Side-Chain Requirements of a Nanobody Against an Ignisphaera aggregans PadR Regulator

A helical leucine, flanked in sequence by two serines, marks the site considered here on the PadR family transcriptional regulator of Ignisphaera aggregans. Around it, tyrosines offer aromatic surface, while arginines and a lysine supply positive charge.

Target sequence: MNSEIEFDRDYRYIIEEPFIKGLLRILILSALKEGEKRGYQVYRYIVNKIRLKVSLSTMYTLLKELKDKDFIVNIEGVYHLTEKGRKALEIFMRKYNDIKSIFI

Starting nanobody (VHH) sequence: QVQLQESGGGLVQAGGSLRVSCAASGRGFSRLPVAWFRQAPGKEREFLAAMFPEDDTEYGDSVRGRFTISRDYAKNSVDLQLDGLRPEDTAVYYCAAGDTIIDIKSPSEYDYWGQGTQVTVSS

The two are predicted to dock like this:
């Protein structure tokens, strides 16, 4: 196997995917803070903001996870941020308000 | 991995109706966008409609109001109802699926394709 192919696989699975999945949870909450959205509208909002291709199936899995834990709710096909979800986003922002300094 | 199989094509007179179906096998089909395209001889594939998870839909401009996409949960299929058919609707109709779709109207965004089903509309 070519070492370039092995590196690309390791980068994707060890570095990129775990980061993207964590980021997607926050981005979903942020998208819904801006306003209620259908699932595809959440997806379109996210991909337009971060300019990275993300898996639709992964995003819908995370929507279900967040809904099952009551961070969001779905009413007639439209996702809404709950008070729990709003609080979670506020806690995240307070705890990690300097996160951008990690990348400077 | 997803495998797609179209069915329901045939010969129909102008003004008639036809229903084409895209049956799928494999895990996660319900979580993937599924689109219908068509291709007439010598033409590029044309986007017709897409079905997203949770029944969100999108239509191409040329078929809006005449074609209706729907999901049949019992058959695990995504169907396209073709109404008001015209001779210029004659084409091979393809279903496609993909997981990282930004431009839904671009065939290059879709990873899985069926073999197509022929629809022929006579005047």
């Amino acid at each position: 196997m070519n070492s370039e192919i092995e590196f690309d696989r390791d980068y994707r699975y060890i570095i990129e995917e775990p980061f993207i999945k964590g980021l997607l949870r926050i981005l979903i909450l942020s998208a819904l803070k801006e306003g209620e959205k259908r699932g595809y509208q959440v997806y379109r909002y996210i991909v337009n903001k971060i300019r990275l291709k993300v898996s639709l199936s992964t995003m819908y899995t995370l929507l279900k996870e967040l809904k099952d834990k009551d961070f969001i709710v779905n009413i007639e096909g439209v996702y809404h941020l709950t008070e729990k979800g709003r609080k979670a986003l506020e806690i995240f922002m307070r705890k990690y308000n300097d996160i951008k300094s990690i990348f400077i | 991995q997803v495998q797609l199989q179209e069915s329901g094509g045939g010969l129909v007179q102008a003004g008639g109706s036809l229903r084409v179906s895209c049956a799928a096998s494999g895990r996660g089909f319900s979580r993937l966008p599924v689109a219908w395209f068509r291709q007439a001889p010598g033409k590029e594939r044309e986007f017709l409609a897409a079905m997203f998870p949770e029944d969100d839909t999108e239509y191409g401009d040329s078929v809006r109001g005449r074609f209706t996409i729907s999901r049949d949960y019992a058959k695990n299929s995504v169907d396209l109802q073709l109404d008001g058919l015209r001779p210029e609707d004659t084409a091979v109709y393809y279903c496609a699926a993909g997981d990282t779709i930004i431009d839904i109207k671009s065939p290059s965004e879709y990873d899985y394709w069926g073999q197509g089903t022929q629809v022929t509309v006579s005047s």

Residues are numbered sequentially along each chain, without an antibody numbering scheme. Every structure described, and every gain, loss or lack of change in binding, is a computational estimate rather than a measurement.

In the starting model, the binder's Pro33 in CDR1 rests against that leucine, target Leu56. In CDR2, Phe52 meets target Tyr40, Pro53 and Glu54 lie against target Tyr60, and Asp56 forms a salt bridge with target Arg38. In CDR3, Asp99 hydrogen-bonds to the target segment from Ser55 to Ser57. Each mutant is made from, and compared with, the working design, meaning the best design so far.

(1) Asp55 to Asn with Ile102 to Leu gives an affinity that is, in silico, on par with the starting design. Binder position 55, in CDR2, has no stable contact in either form. In CDR3, Ile102 makes a backbone hydrogen bond to target Arg44, whereas Leu102 makes one to target Tyr40 and leans on target Val47. These conservative changes appear to trade comparable interactions, and neither is kept.

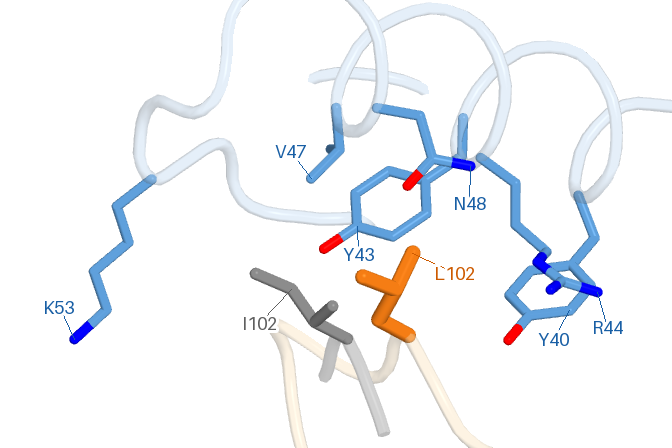
Ile102 to Leu, with the old side chain in gray, the new one in orange and target residues, including Tyr40, Arg44 and Val47, in blue. Each close-up shows one of several predicted models, with close polar atoms joined by dashes; the description keeps to bonds found in a majority of the models.

(2) Where Phe52 is mutated to Trp, the predicted affinity climbs. The phenyl ring lies against target Tyr40, and the larger indole keeps this contact while also reaching target Leu56. Elsewhere in CDR2, Glu58 gains a salt bridge with target Arg44. The benefit probably reflects broader nonpolar contact, perhaps aided by the new charge pair. This mutant becomes the working design.

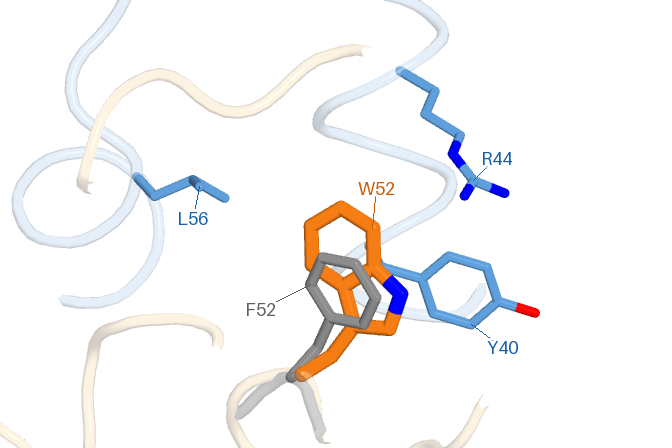
Phe52 to Trp, with target Tyr40, Arg44 and Leu56.

(3) The mutant combining Arg31 to Lys, Glu58 to Tyr and Thr100 to Ala is predicted to be affinity-lowering. In CDR1, Lys31 stays against target Ser57 but lacks the arginine's hydrogen bond to target Thr61. Tyr58 exchanges the salt bridge with target Arg44 for contact with target Arg38 and Tyr40, while Ala100, like threonine, touches target Lys53. Other contacts shift too: binder Glu54, for example, leaves target Tyr60 and Tyr79 to pair with target Lys67. The lost polar bonds may outweigh the gains, but no single mutation can be blamed, and all are discarded.

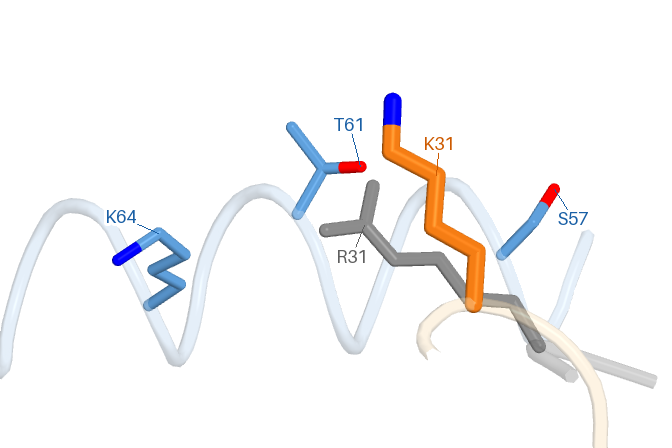
Arg31 to Lys, with target Ser57, Thr61 and Lys64.

(4) In the presence of Pro53 to Tyr, Asp56 to Val and Glu58 to Val, modelled binding appears greatly diminished. In the working design, Pro53 sits against target Tyr60, and the two carboxylates pair with target Arg38 and Arg44. The mutant cannot be placed reliably, so its contacts are unknown. Valine can form neither salt bridge, however, and tyrosine may be too large for the proline's place. The working design stands.

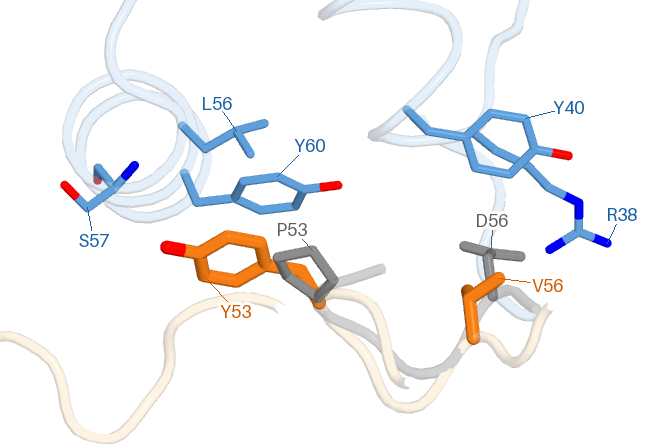
Pro53 to Tyr and Asp56 to Val, with target residues including Arg38, Tyr40 and Tyr60.

(5) Arg31 to Tyr and Pro53 to Trp, evaluated together, severely hurt predicted binding. The original residues engage target Ser57, Thr61 and Tyr60 along one helix, and no trustworthy arrangement emerges for their replacements. Crowding at binder position 53 is again plausible, although the loss of Arg31 could also contribute. Neither mutation is retained.

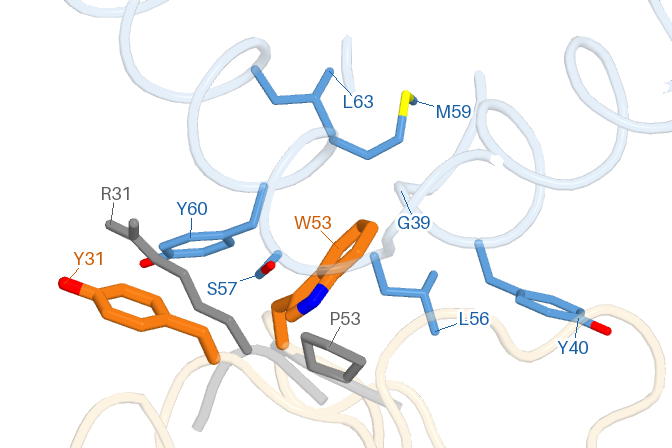
Pro53 to Trp and Arg31 to Tyr, with target residues including Tyr40, Leu56, Ser57 and Tyr60.

(6) With Arg31 to Ser, Pro53 to Arg and Gly98 to Ser, the nanobody seems, by computation, to bind far less strongly than the working design. The same two contact residues are replaced, along with a CDR3 glycine that only grazes target Leu56, and the resulting complex is too uncertain to interpret. Replacement of Pro53 is common to this mutant and the preceding two, which casts suspicion on it without isolating it. The mutant is set aside.

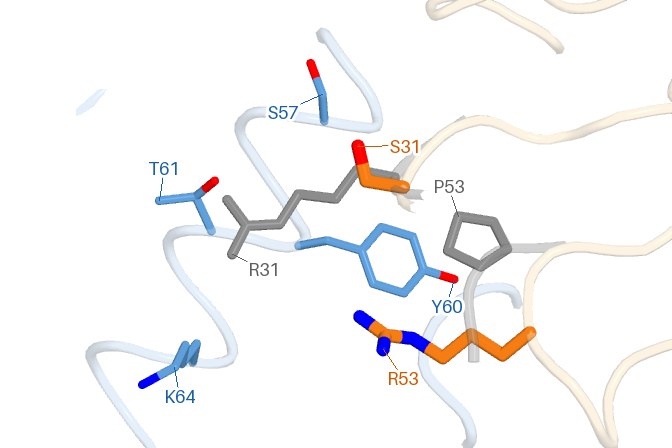
Arg31 to Ser and Pro53 to Arg, laid onto the earlier design's pose, with target Ser57, Tyr60, Thr61 and Lys64.

(7) Ile101 to Ser causes a steep decline in computed affinity relative to the working design. This CDR3 isoleucine lies against target Leu56, whereas the serine mutant has no dependable placement. Because the mutation is made alone, the loss belongs to this position, and it suggests that a small polar group cannot replace the hydrophobic bulk, whether that bulk serves the interface or the loop's shape. Ile101 stays.

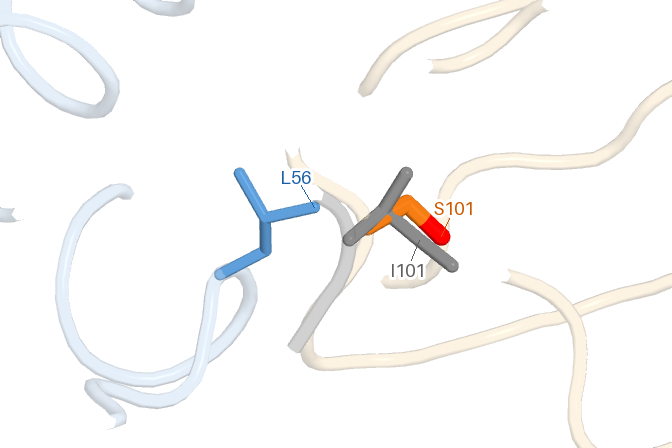
Ile101 to Ser, with target Leu56.

(8) Where Pro33 is changed to Arg, the expected affinity drops. Proline fits against target Leu56, but arginine scarcely reaches it, and binder Ile101 also loses contact with that leucine. A long, charged side chain is probably a poor partner for this nonpolar surface. The mutation is not adopted.

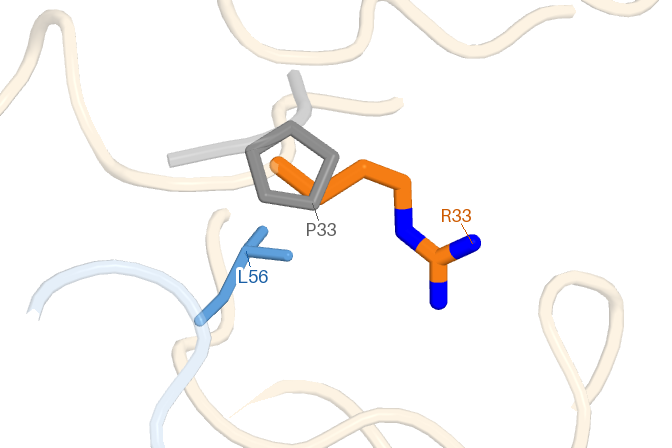
Pro33 to Arg, with target Leu56.

(9) The combination of Phe29 to Ala, Thr100 to Phe and Ile102 to Ala is predicted to be affinity-enhancing. Thr100 contacts only target Lys53, whereas Phe100 extends along the target loop over Lys53, Val54 and Ser55. Ile102, which in the working design rests on target Val47, gives way to an alanine that just brushes it. Binder position 29, in CDR1, has no lasting contact before or after. The ring's wider coverage is a possible explanation, but the effects are not separated. All three mutations enter the working design.

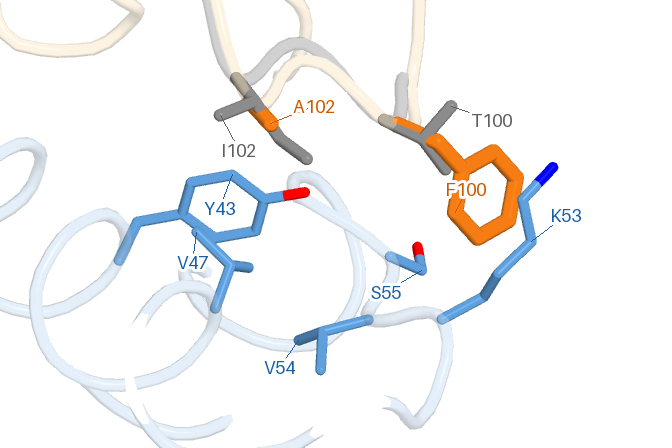
Thr100 to Phe and Ile102 to Ala, with target Tyr43, Val47, Lys53, Val54 and Ser55.

(10) With Gly98 mutated to Ile, predicted binding appears sharply diminished. Both residues make only marginal contact with target Leu56, so the contacts do not explain the result. Glycine may allow a backbone conformation or tight internal fit that positions the neighbouring Asp99, and it is retained.

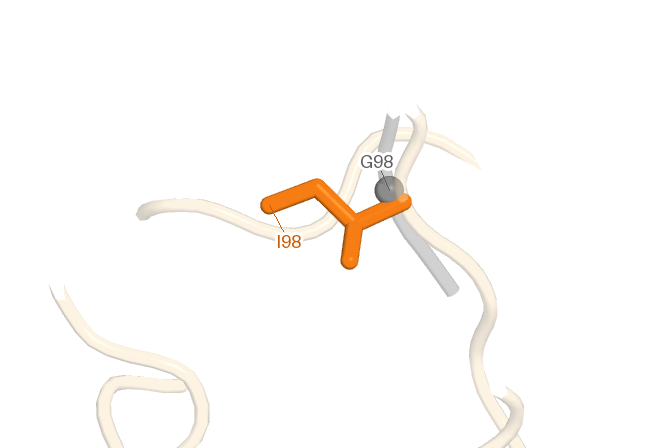
Gly98 to Ile, with no target residue close enough to be drawn.

(11) Asp56 to Asn, evaluated alone, hurts computed binding. The binder's aspartate lies against target Arg38 and Tyr40 and forms a salt bridge with the arginine, while asparagine keeps only the tyrosine contact. Since the two side chains are nearly the same size, the missing charge is the likely cause. The working design is unchanged.

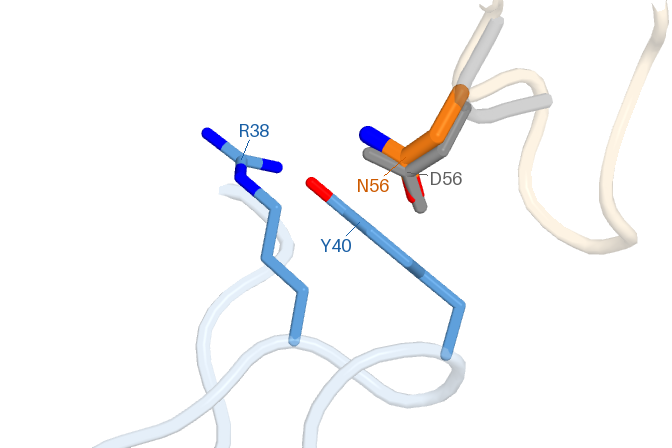
Asp56 to Asn, with target Arg38 and Tyr40.

(12) The mutant carrying Pro53 to Thr, Glu58 to Gln and Phe100 to Leu seems, in the model, to bind much less strongly than the working design. It gives up the proline beside target Tyr60, the charge facing target Arg44 and the ring along the target's Lys53 loop. No credible binding geometry is obtained, so the loss cannot be apportioned, and none of the mutations is carried forward.

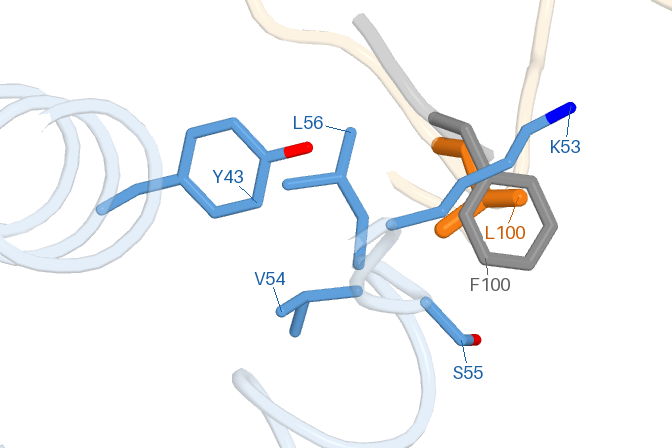
Phe100 to Leu, with target residues including Lys53, Val54 and Ser55.

(13) Asp56 to Thr produces, in silico, a large decline in affinity. Like asparagine, threonine stays against target Tyr40 but loses target Arg38, which supports a need for negative charge here. The contacts do not show why threonine fares worse, although its branching close to the backbone may suit the loop poorly. The binder keeps Asp56.

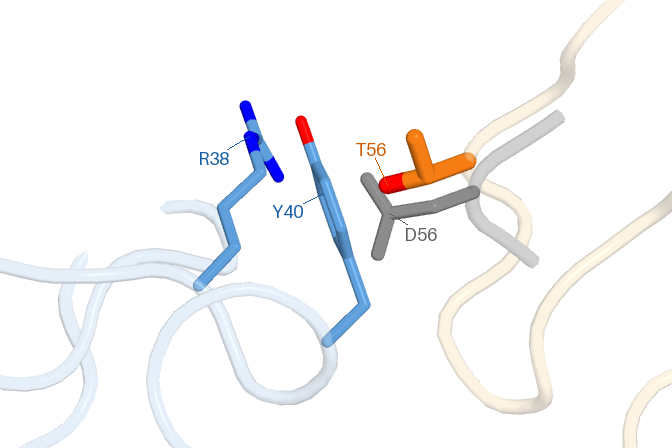
Asp56 to Thr, with target Arg38 and Tyr40.

(14) Where Pro33 to Met, Glu54 to Phe and Asp99 to Tyr are made together, predicted affinity falls steeply. In the working design, Pro33 meets target Leu56, and Glu54 contacts target Tyr60 and hydrogen-bonds to target Tyr79. Asp99 bonds to target Ser55 and Ser57 and to the target backbone at Leu56 and Ser57. The mutant's position on the target is unresolved. Aromatic rings are unlikely to reproduce these carboxylate interactions, but the individual costs are unknown, and the mutant is dropped.

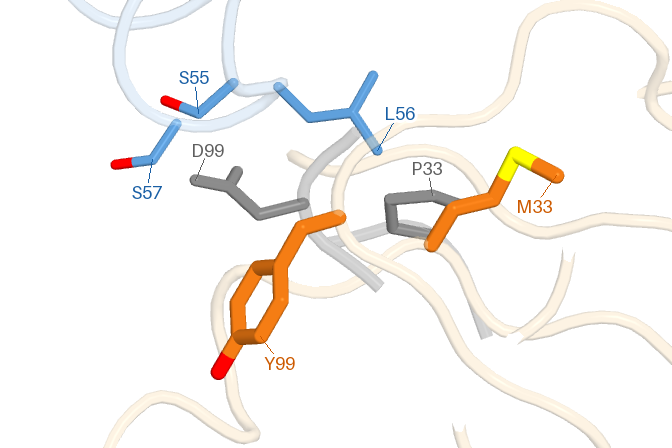
Asp99 to Tyr and Pro33 to Met, with target Ser55, Leu56 and Ser57.

(15) Phe100 to Val is computed to be affinity-preserving. Valine keeps the contact with target Lys53 but not those with target Val54 and Ser55. The ring's extra reach therefore seems dispensable, which cautions against crediting it with the gain in mutant 9. With no advantage to the change, Phe100 remains.

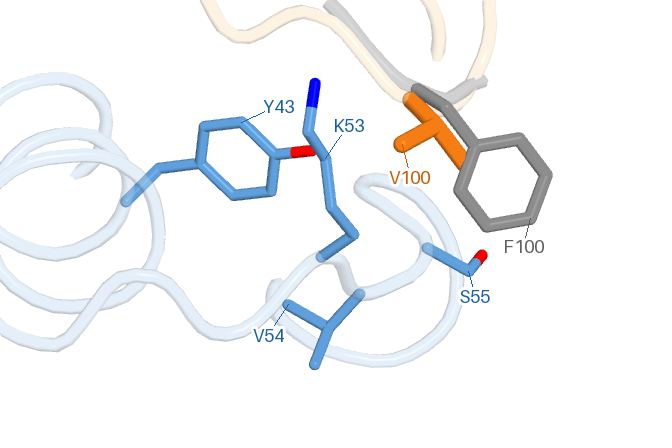
Phe100 to Val, with target Tyr43, Lys53, Val54 and Ser55.

(16) In the presence of Pro33 to Val and Glu109 to Asp, modelled binding appears enhanced. Valine, like proline, rests on target Leu56, which gains a contact with binder Pro53 and loses one with binder Ile101. The Arg33 mutant also loses the Ile101 contact, so that loss alone does not decide the outcome. Position 109, in CDR3, has no persistent contact in either form. A better fit around the leucine is plausible, though a contribution from Asp109 cannot be excluded. Both mutations are kept.

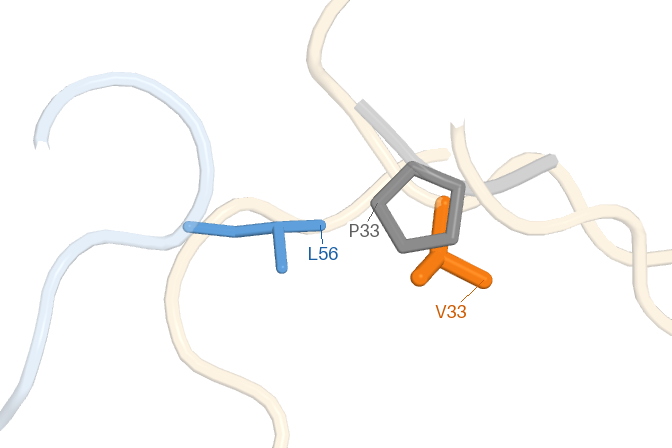
Pro33 to Val, with target Leu56.

Mutant 16 is the best design overall, carrying Phe29 to Ala, Pro33 to Val, Phe52 to Trp, Thr100 to Phe, Ile102 to Ala and Glu109 to Asp. Its predicted binding is far better than that of the starting design, and its interface is modelled with moderate confidence.

Final sequence: QVQLQESGGGLVQAGGSLRVSCAASGRGASRLVVAWFRQAPGKEREFLAAMWPEDDTEYGDSVRGRFTISRDYAKNSVDLQLDGLRPEDTAVYYCAAGDFIADIKSPSDYDYWGQGTQVTVSS

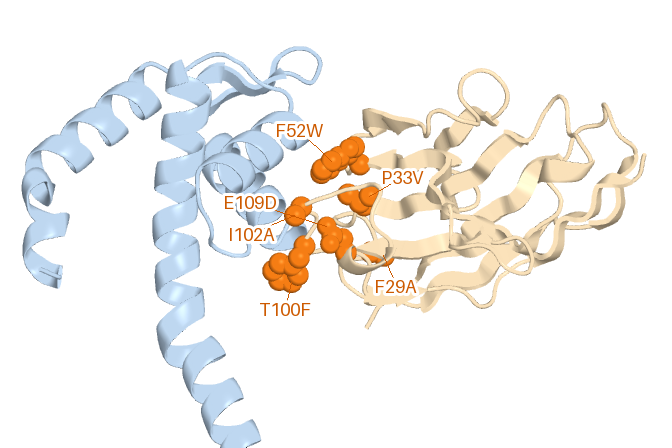
The whole final complex, with the target in pale blue, the binder in pale orange and the side chains that differ from the start as orange spheres.

The predictions favor a binder that surrounds target Leu56 with nonpolar side chains: a compact valine or proline at position 33, proline at 53 and tryptophan at 52. Trp52, the only improvement isolated by a single mutation, spans target Tyr40, Tyr43 and Leu56 in the final model. Isoleucine is strongly preferred to serine at binder position 101, even though its final contact is a backbone hydrogen bond to target Tyr43, and position 100 accepts either phenylalanine or valine.

Around this core, the predictions favor carboxylates facing the target's arginines, most clearly binder Asp56 opposite Arg38 and, less directly, binder Glu58 opposite Arg44. They also favor keeping the binder's hydrogen-bonding Arg31, Glu54 and Asp99, although these, like Pro53, are changed only in combinations. The binder changes to avoid are arginine at 33, loss of charge at 56, bulk in place of Gly98, a small polar residue at 101 and, more tentatively, replacement of Pro53.